# Shaping a minibinder for an HVO-2833 C-terminal domain-containing protein

The target, from Halobacteria, is an HVO-2833 C-terminal domain-containing protein, or possibly one domain of it: MQTGEDTDALQAAPDWKMTGLGRFAVYGLQFFLAGEPPFWYAPDEELPPAEVVCHTLLLDSGSRRVSYSMLLIEAEDIDQETLVETAQWYDLEPTVKALYRPLQGDFDRPDDLPVILPKKDEYMALKEQYGVA

The starting binder has 81 residues: SLSPEEIIEKVREALKKVAEKGSLRDLVLTRLTMSEEQFAEVGKEMLKELREVKEKHPIKGIEKIVKQQEKAVSEYKKRNQ

Predicted structure:
Amino acid sequence: MQTGEDTDALQAAPDWKMTGLGRFAVYGLQFFLAGEPPFWYAPDEELPPAEVVCHTLLLDSGSRRVSYSMLLIEAEDIDQETLVETAQWYDLEPTVKALYRPLQGDFDRPDDLPVILPKKDEYMALKEQYGVA
Amino acid sequence: SLSPEEIIEKVREALKKVAEKGSLRDLVLTRLTMSEEQFAEVGKEMLKELREVKEKHPIKGIEKIVKQQEKAVSEYKKRNQ
């Protein structure tokens, strides 16, 4: 019997790991997440930042999530080859490749990308706000 | 909140994508939106079917999902006894 997600769900056990945007706090990227539900991964499993990026984009690939994902990629210096390989399992390879364009200095925003990339000034301000070099 | 039947049907549709395209996208997305209880319920009802898909489509990601499912069912039972 279902009564309501928030009232019937058992609280996640301590060994379950949060993923998605909420996990970014582990890497020093604490965003204001009003209304964002927690997303739980597997207990006692390694959860590399490349998978956290993919889970985040899988749940929502809107422009804000794209910008936050770019922050994590830079903060953890996630290797492009590693992230692209991970993204293949999620059908996110074109999305992840698009993110590496501005991360490599190309802030052009063509219309045919699978996501909306941030403008350079917007992204640089975000890096300063969250202390990403 | 989704009923057990609705969750199981979403998992079945996601398994069709694994079989047809080798894509884990929908399976993982469905997994990420489940509570621990819902995840254990999927395991109780569908673990055999998940293992069959793994055998027919032995991609690395599907093995990981099946292993996580087995562990979650076991851990949930222990905590609720």

Binder helix 2 lies against a largely hydrophobic patch formed by target H55, L58, L59, W89 and Y90. Helix 3 meets target W16, while helix 4 reaches target Y41, P43 and the acidic D44 and E51.

All structures and binding effects here are computed, so experiments might show something different. Each variant is built from the running best and compared with it, and its substitutions carry forward only if it scores higher. Residues belong to the binder unless marked as the target's.

## The periphery and the patch around target W89

Variant 1. Neither E37 in helix 3 nor the loop residue P58 has a steady contact with the target. What do E37K and P58N do?

Prediction: The pair scores above the start and becomes the running best. K37 grazes target D6, while N58 stays clear. A positive charge near that aspartate may help, as may a more flexible loop, but the effects cannot be separated.

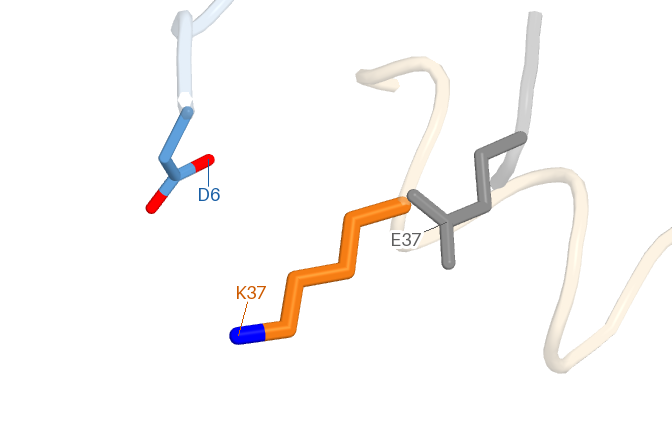
E37K near target D6, with the old binder laid onto the new pose, the old side chain gray, the new one orange and the target blue. Throughout, dashed lines are the polar contacts of just the one model drawn; the text goes by what most predictions agree on, which may be fewer bonds.

Variant 2. T33 has no stable partner, and G61 only brushes target W89. How do T33N and G61Y fare?

Prediction: They are disfavored by the calculation. Y61 rests against target W89 and N33 skims target F39, but K60 loses its contact with the tryptophan. The tyrosine may simply displace an existing interaction.

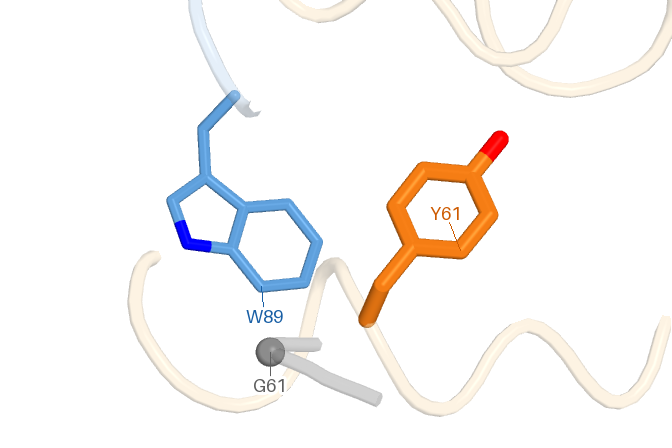
G61Y beside target W89.

Variant 3. L24 in helix 2 leans on target W89, and their backbones share a hydrogen bond. What follows from L24V?

Prediction: The predicted effect is positive, and V24 joins the running best. It keeps both interactions and adds target Y90. Elsewhere, K60 gains a hydrogen bond to target Q88, and Q68 meets target P43. The shorter side chain probably lets the helix settle more snugly against the aromatic pair.

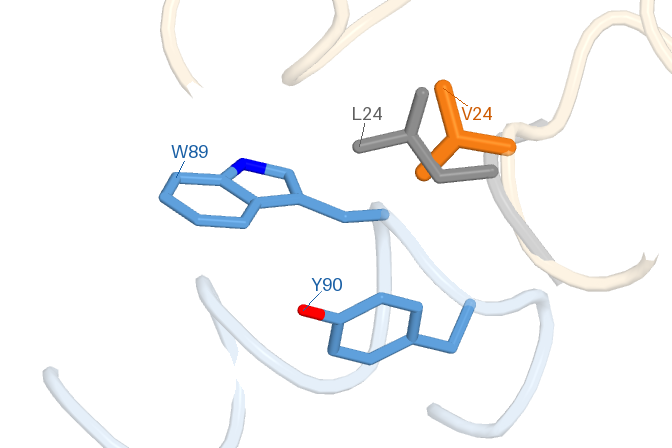
L24V with target W89 and Y90.

Variant 4. V24 touches target W89 and Y90. R25 lies along target L58 and Y90, hydrogen bonding to the latter's backbone. What happens with V24I and R25Y?

Prediction: This variant scores far below the running best. I24 retains the valine's contacts, and Y25 keeps the packing but lacks the hydrogen bond. V28 and L29 lose target L58 and L59 respectively, suggesting that the added bulk unseats helix 2.

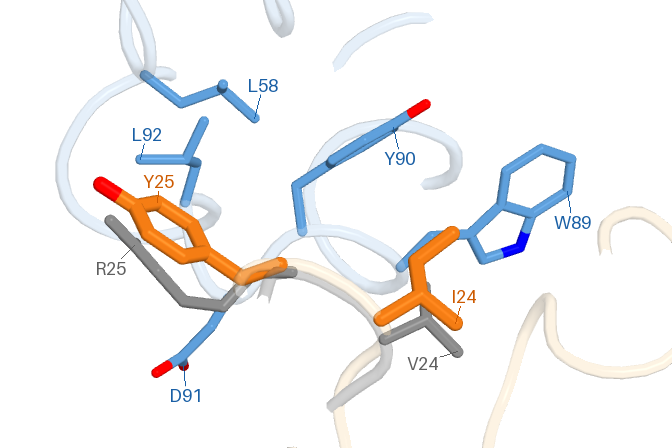
R25Y and V24I with target L58, W89, Y90, D91 and L92.

## Along helices 4 and 2

Variant 5. K77 in helix 4 makes no lasting target contact. Does K77L matter?

Prediction: It is predicted to be harmful. L77 also stays off the target, yet E36 loses target L10 and Q68 loses target P43. The effect appears indirect, and local contacts do not explain it.

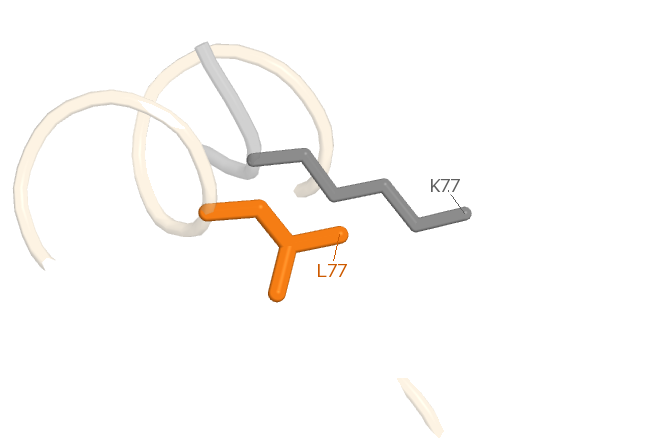
K77L, with no target residue near enough to draw.

Variant 6. Q68 in helix 4 hydrogen bonds to target Y41 and nestles against target Y41, P43 and D44. What does Q68L do?

Prediction: It is strongly disfavored by the calculation. L68 touches target Y41, A42 and E45, but its side chain cannot hydrogen bond. This partly acidic loop seems to need a polar partner more than extra hydrophobic surface.

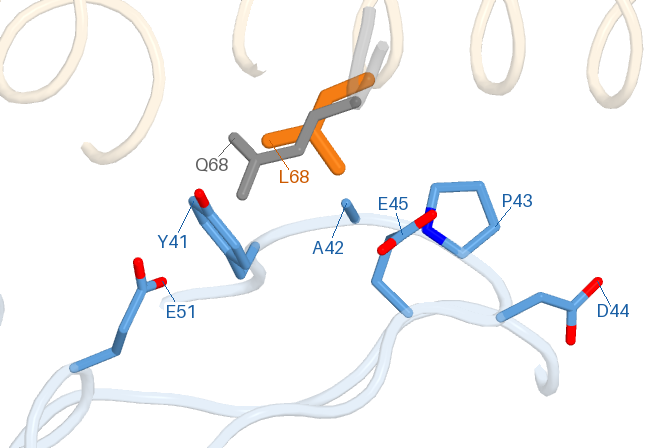
Q68L among target Y41, A42, P43, D44, E45 and E51.

Variant 7. In the binder's loops, S23 hydrogen bonds to the backbone of target W89, and K60 to target Q88. What is the effect of S23D with K60E?

Prediction: The predicted effect is strongly negative, and the binder can no longer be placed reliably. Both substitutions replace a hydrogen bond donor with a carboxylate, which plausibly suits an acidic site poorly. Either could be responsible.

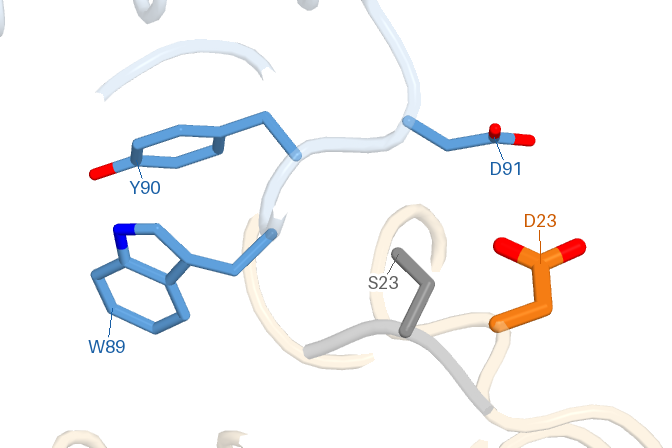
S23D near target W89, Y90 and D91.

Variant 8. L32 in helix 2 sits against target Y41, H55 and L59, and E36 in helix 3 against target L10 and W16. How do L32M and E36Q compare?

Prediction: They score below the running best. M32 trades target Y41 for target T19, Q36 adds target W40, and R79 reaches target P14, while V28 loses target L58. Branched leucine may seat helix 2 better than methionine does, although the change at position 36 could also contribute.

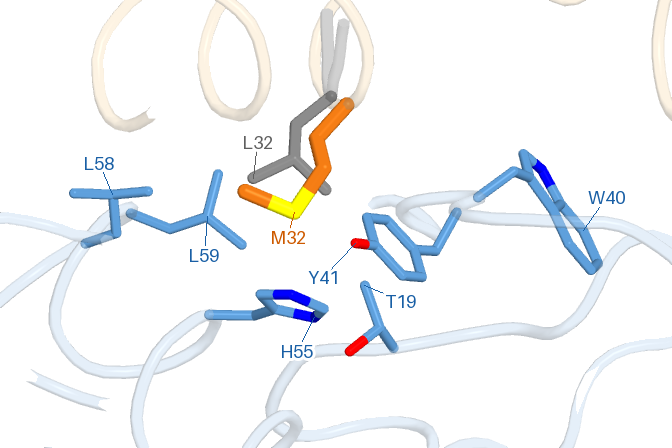
L32M with target T19, W40, Y41, H55, L58 and L59.

Variant 9. R25 contacts target L58 and Y90 and bonds to the tyrosine's backbone, whereas A72 in helix 4 just reaches target D15 and A42. What about R25I with A72Y?

Prediction: The pair is predicted to be very harmful. No dependable binding arrangement emerges, so new contacts cannot be assigned. Losing arginine's reach and hydrogen bond is a possible cause, as is crowding by the tyrosine.

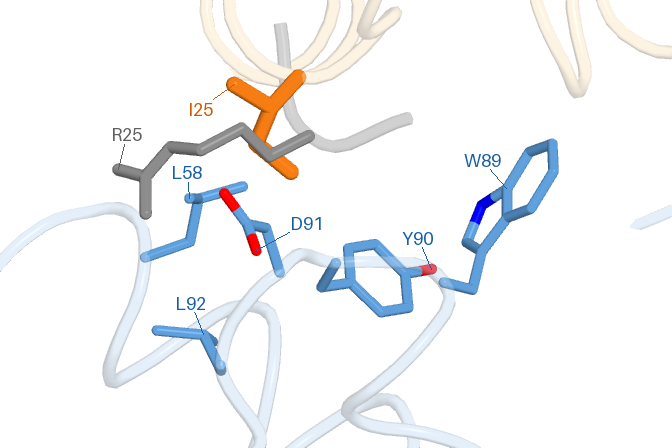
R25I with target L58, W89, Y90, D91 and L92.

Variant 10. S23 and R25 hydrogen bond to the backbones of target W89 and Y90 respectively. Where do S23D and R25E leave the design?

Prediction: It scores far below the running best, and its position on the target is uncertain. Carboxylates cannot donate hydrogen bonds, and nearby target D91 may repel them.

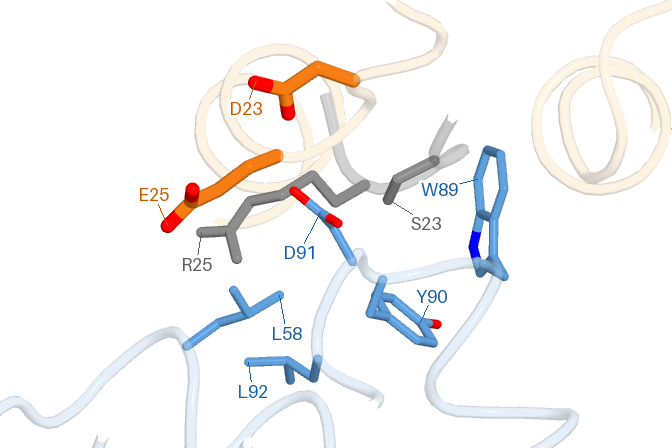
R25E and S23D with target L58, W89, Y90, D91 and L92.

## Helix 3 and target W16

Variant 11. E36 rests on target L10 and W16, and A72 lightly touches target D15 and A42. What results from E36I with A72Y?

Prediction: The predicted effect is negative. I36 adds target D6, A9 and W40, with a backbone hydrogen bond to the aspartate, and Y72 meets target W16 and P43. However, Q68 loses its packing with target P43, and K71 with target D44, which may outweigh the gains. Since Y72 permits a defined complex here, R25I becomes the likelier cause in variant 9.

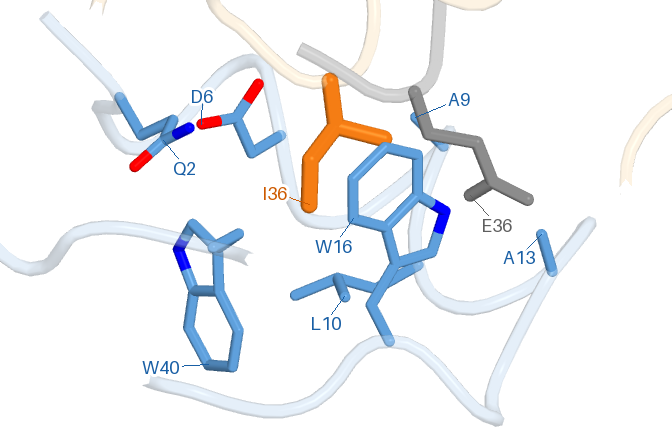
E36I with target Q2, D6, A9, L10, A13, W16 and W40.

Variant 12. L29 in helix 2 contacts target L59, while E36 contacts target L10 and W16. How do L29N and E36K perform?

Prediction: The calculation strongly disfavors them. K36 keeps its predecessor's partners and adds target A9 and a backbone hydrogen bond to target D6. N29 only grazes target L58 and L59, and V24 loses target Y90. A polar amide facing leucines probably loosens the hydrophobic patch, though L29N is not tested alone.

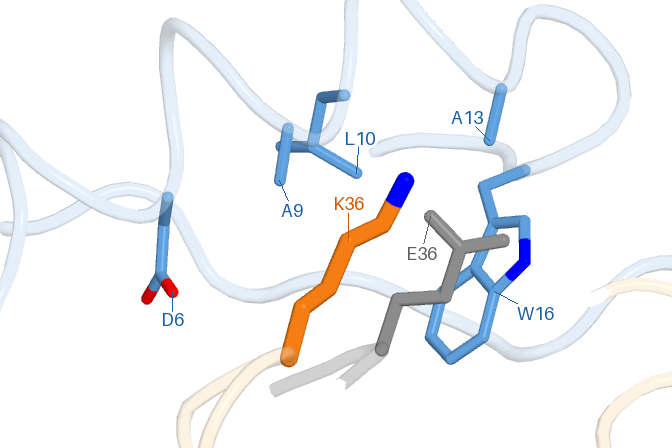
E36K with target D6, A9, L10, A13 and W16.

Variant 13. E36 lies against target L10 and W16, and K71 in helix 4 touches target D44 and hydrogen bonds to its backbone. What do E36A and K71E bring?

Prediction: Together they are predicted to be harmful. A36 retains only target W16, and E71 loses the hydrogen bond, hardly reaching target P43 and D44. Reduced packing and repulsion from the aspartate are both reasonable explanations.

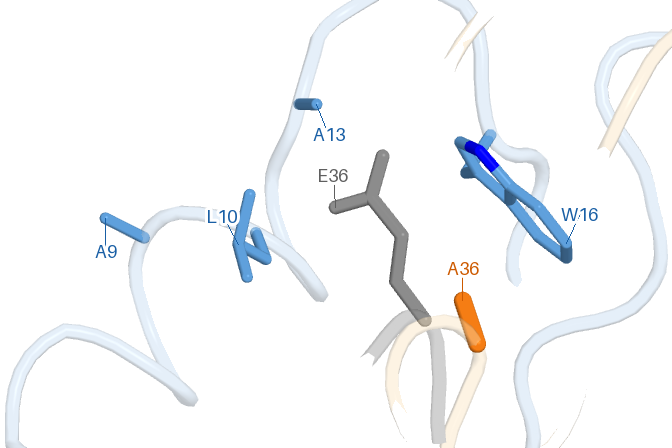
E36A with target A9, L10, A13 and W16.

## The loops flanking helix 2

Variant 14. S23 hydrogen bonds to the backbone of target W89. Q68 bonds to target Y41 and also touches target P43 and D44. What happens with S23Y and Q68F?

Prediction: The predicted effect is strongly negative, with no trustworthy placement of the binder. Large rings may not fit where smaller polar groups made hydrogen bonds. This agrees with Q68L, although S23Y may share the blame.

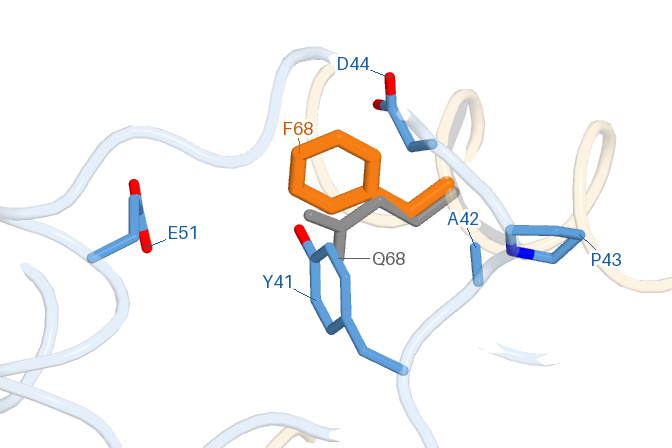
Q68F with target Y41, A42, P43, D44 and E51.

Variant 15. R25 spans target L58 and Y90, bonding to the latter's backbone, and the loop residue S35 touches target D6. How does R25L with S35Y turn out?

Prediction: The pair scores far below the running best, and the modelled complex is too uncertain to interpret. Tyrosine, isoleucine, glutamate and leucine at position 25 all accompany large setbacks. That suggests arginine's long chain and charged tip matter, though each replacement comes with another substitution.

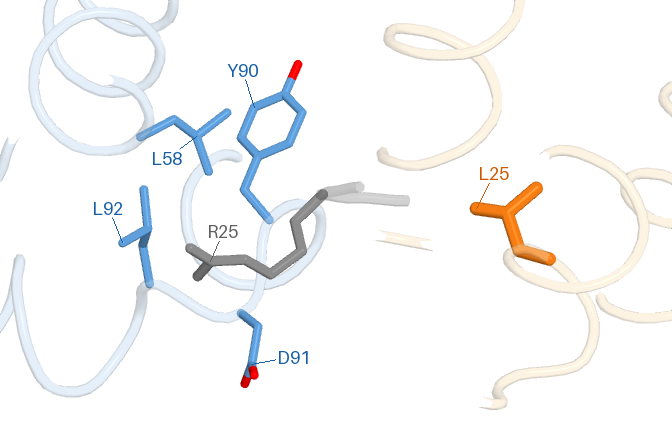
R25L, laid onto the earlier design's pose, with target L58, Y90, D91 and L92.

## Positions outside the contact surface

Variant 16. K44 and K54, both in helix 3, have no steady target partners. What do K44L and K54R change?

Prediction: They are predicted to be helpful, and both enter the running best. Neither new residue engages the target, but the binder shifts. R31 and L32 gain backbone hydrogen bonds with the backbone of target M1, and R25 reaches target D91. E36 and F39 leave target W16, and E36 also leaves target L10. Altered packing within the binder might drive the shift, but the contacts do not reveal how.

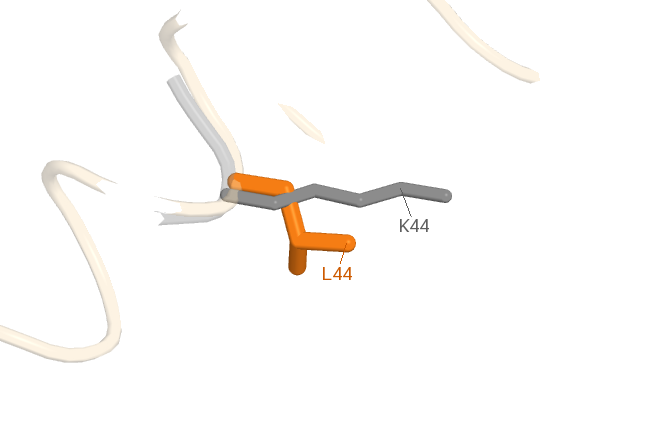
K44L, with the old binder laid onto the new pose and no target residue close enough to draw.

Variant 17. T30 in helix 2 and V53 in helix 3 both lack stable target contacts. What is the result of T30I with V53F?

Prediction: The combination is disfavored by the calculation. Both positions remain out of contact, while E75 exchanges a hydrogen bond to target W16 for contact with target D15. Larger side chains may nudge the helices out of alignment.

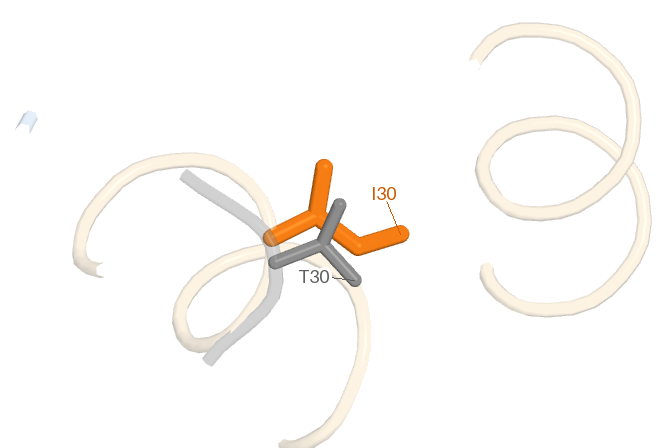
T30I, with no target residue within drawing range.

Variant 18. K77 still has no regular target partner in the shifted complex. What does K77L do in this setting?

Prediction: Here it is predicted to be very harmful. L77 stays clear of the target. F39 regains target W16 and K71 bonds to the backbone of target D44, but L32 loses its bond with target M1, and K64 and Q68 lose their polar links to target D44. Lysine may support this arrangement indirectly, by a route the contacts leave unclear.

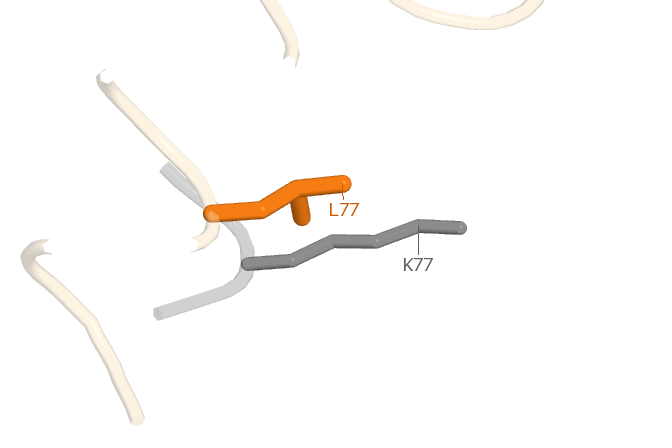
K77L, with no target residue close enough to show.

Variant 19. T30 makes no consistent contact with the target. How does T30I fare alone?

Prediction: It scores below the running best, so it is unfavorable even without V53F. I30 finds no target partner. F39 regains target W16, but K64 loses its salt bridge to target D44, and E75 again loses its hydrogen bond to target W16. That repeated loss suggests an indirect disturbance of helix 4.

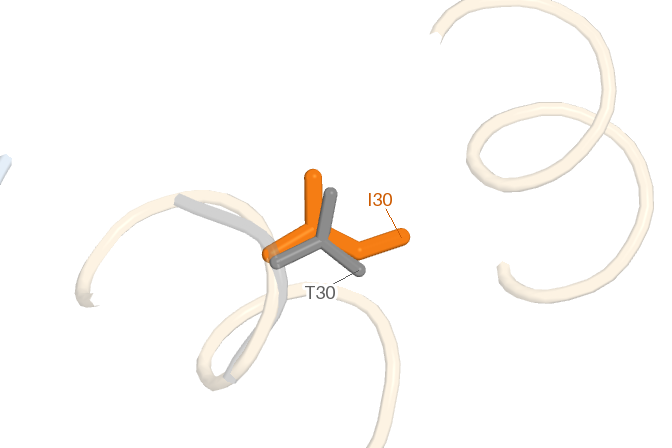
The single substitution T30I, with no target residue near enough to appear.

## The whole interface

The overall best is variant 16, which carries L24V, E37K, K44L, K54R and P58N. It scores far above the start, and its interface is predicted with confidence.

Its sequence is: SLSPEEIIEKVREALKKVAEKGSVRDLVLTRLTMSEKQFAEVGLEMLKELREVREKHNIKGIEKIVKQQEKAVSEYKKRNQ

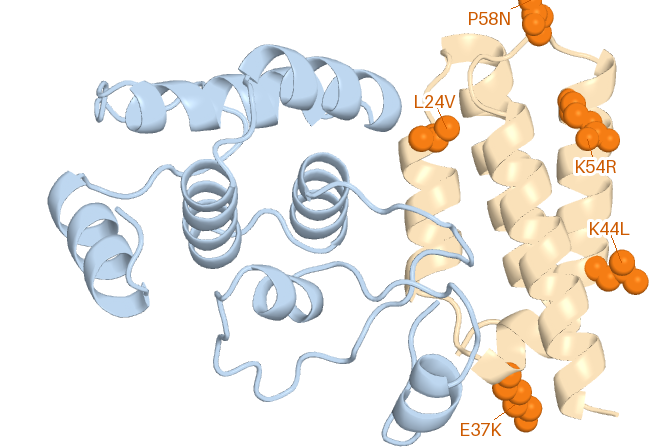
The final complex, with the target pale blue, the binder pale orange and side chains that differ from the start as orange spheres.

The predictions favor a compact hydrophobic face on helix 2. V24 meets target W89 and Y90, and is the only gain traced to a single substitution. V28, L29 and L32 together cover target Y41, H55, L58 and L59. Beside them, arginine appears preferred at position 25, next to target Y90 and D91, as does a small polar residue at 23.

On helix 4, the predictions favor polar and charged partners for the target's loops. Q68 hydrogen bonds to target D44, K64 forms salt bridges with target D44 and E51, K71 pairs with target D15, and E75 bonds to target W16. At the target's N terminus, the backbones of R31, L32 and M34 hold target M1 and Q2, while E36, F39 and Y76 surround the methionine.

The calculations argue against a hydrophobic residue at 68, and against T30I and K77L even though both lie outside the interface. With less certainty, because the substitutions come in pairs, they also disfavor acids at 23, 25, 60 and 71, bulky rings at 23 and 25, and a polar residue at 29.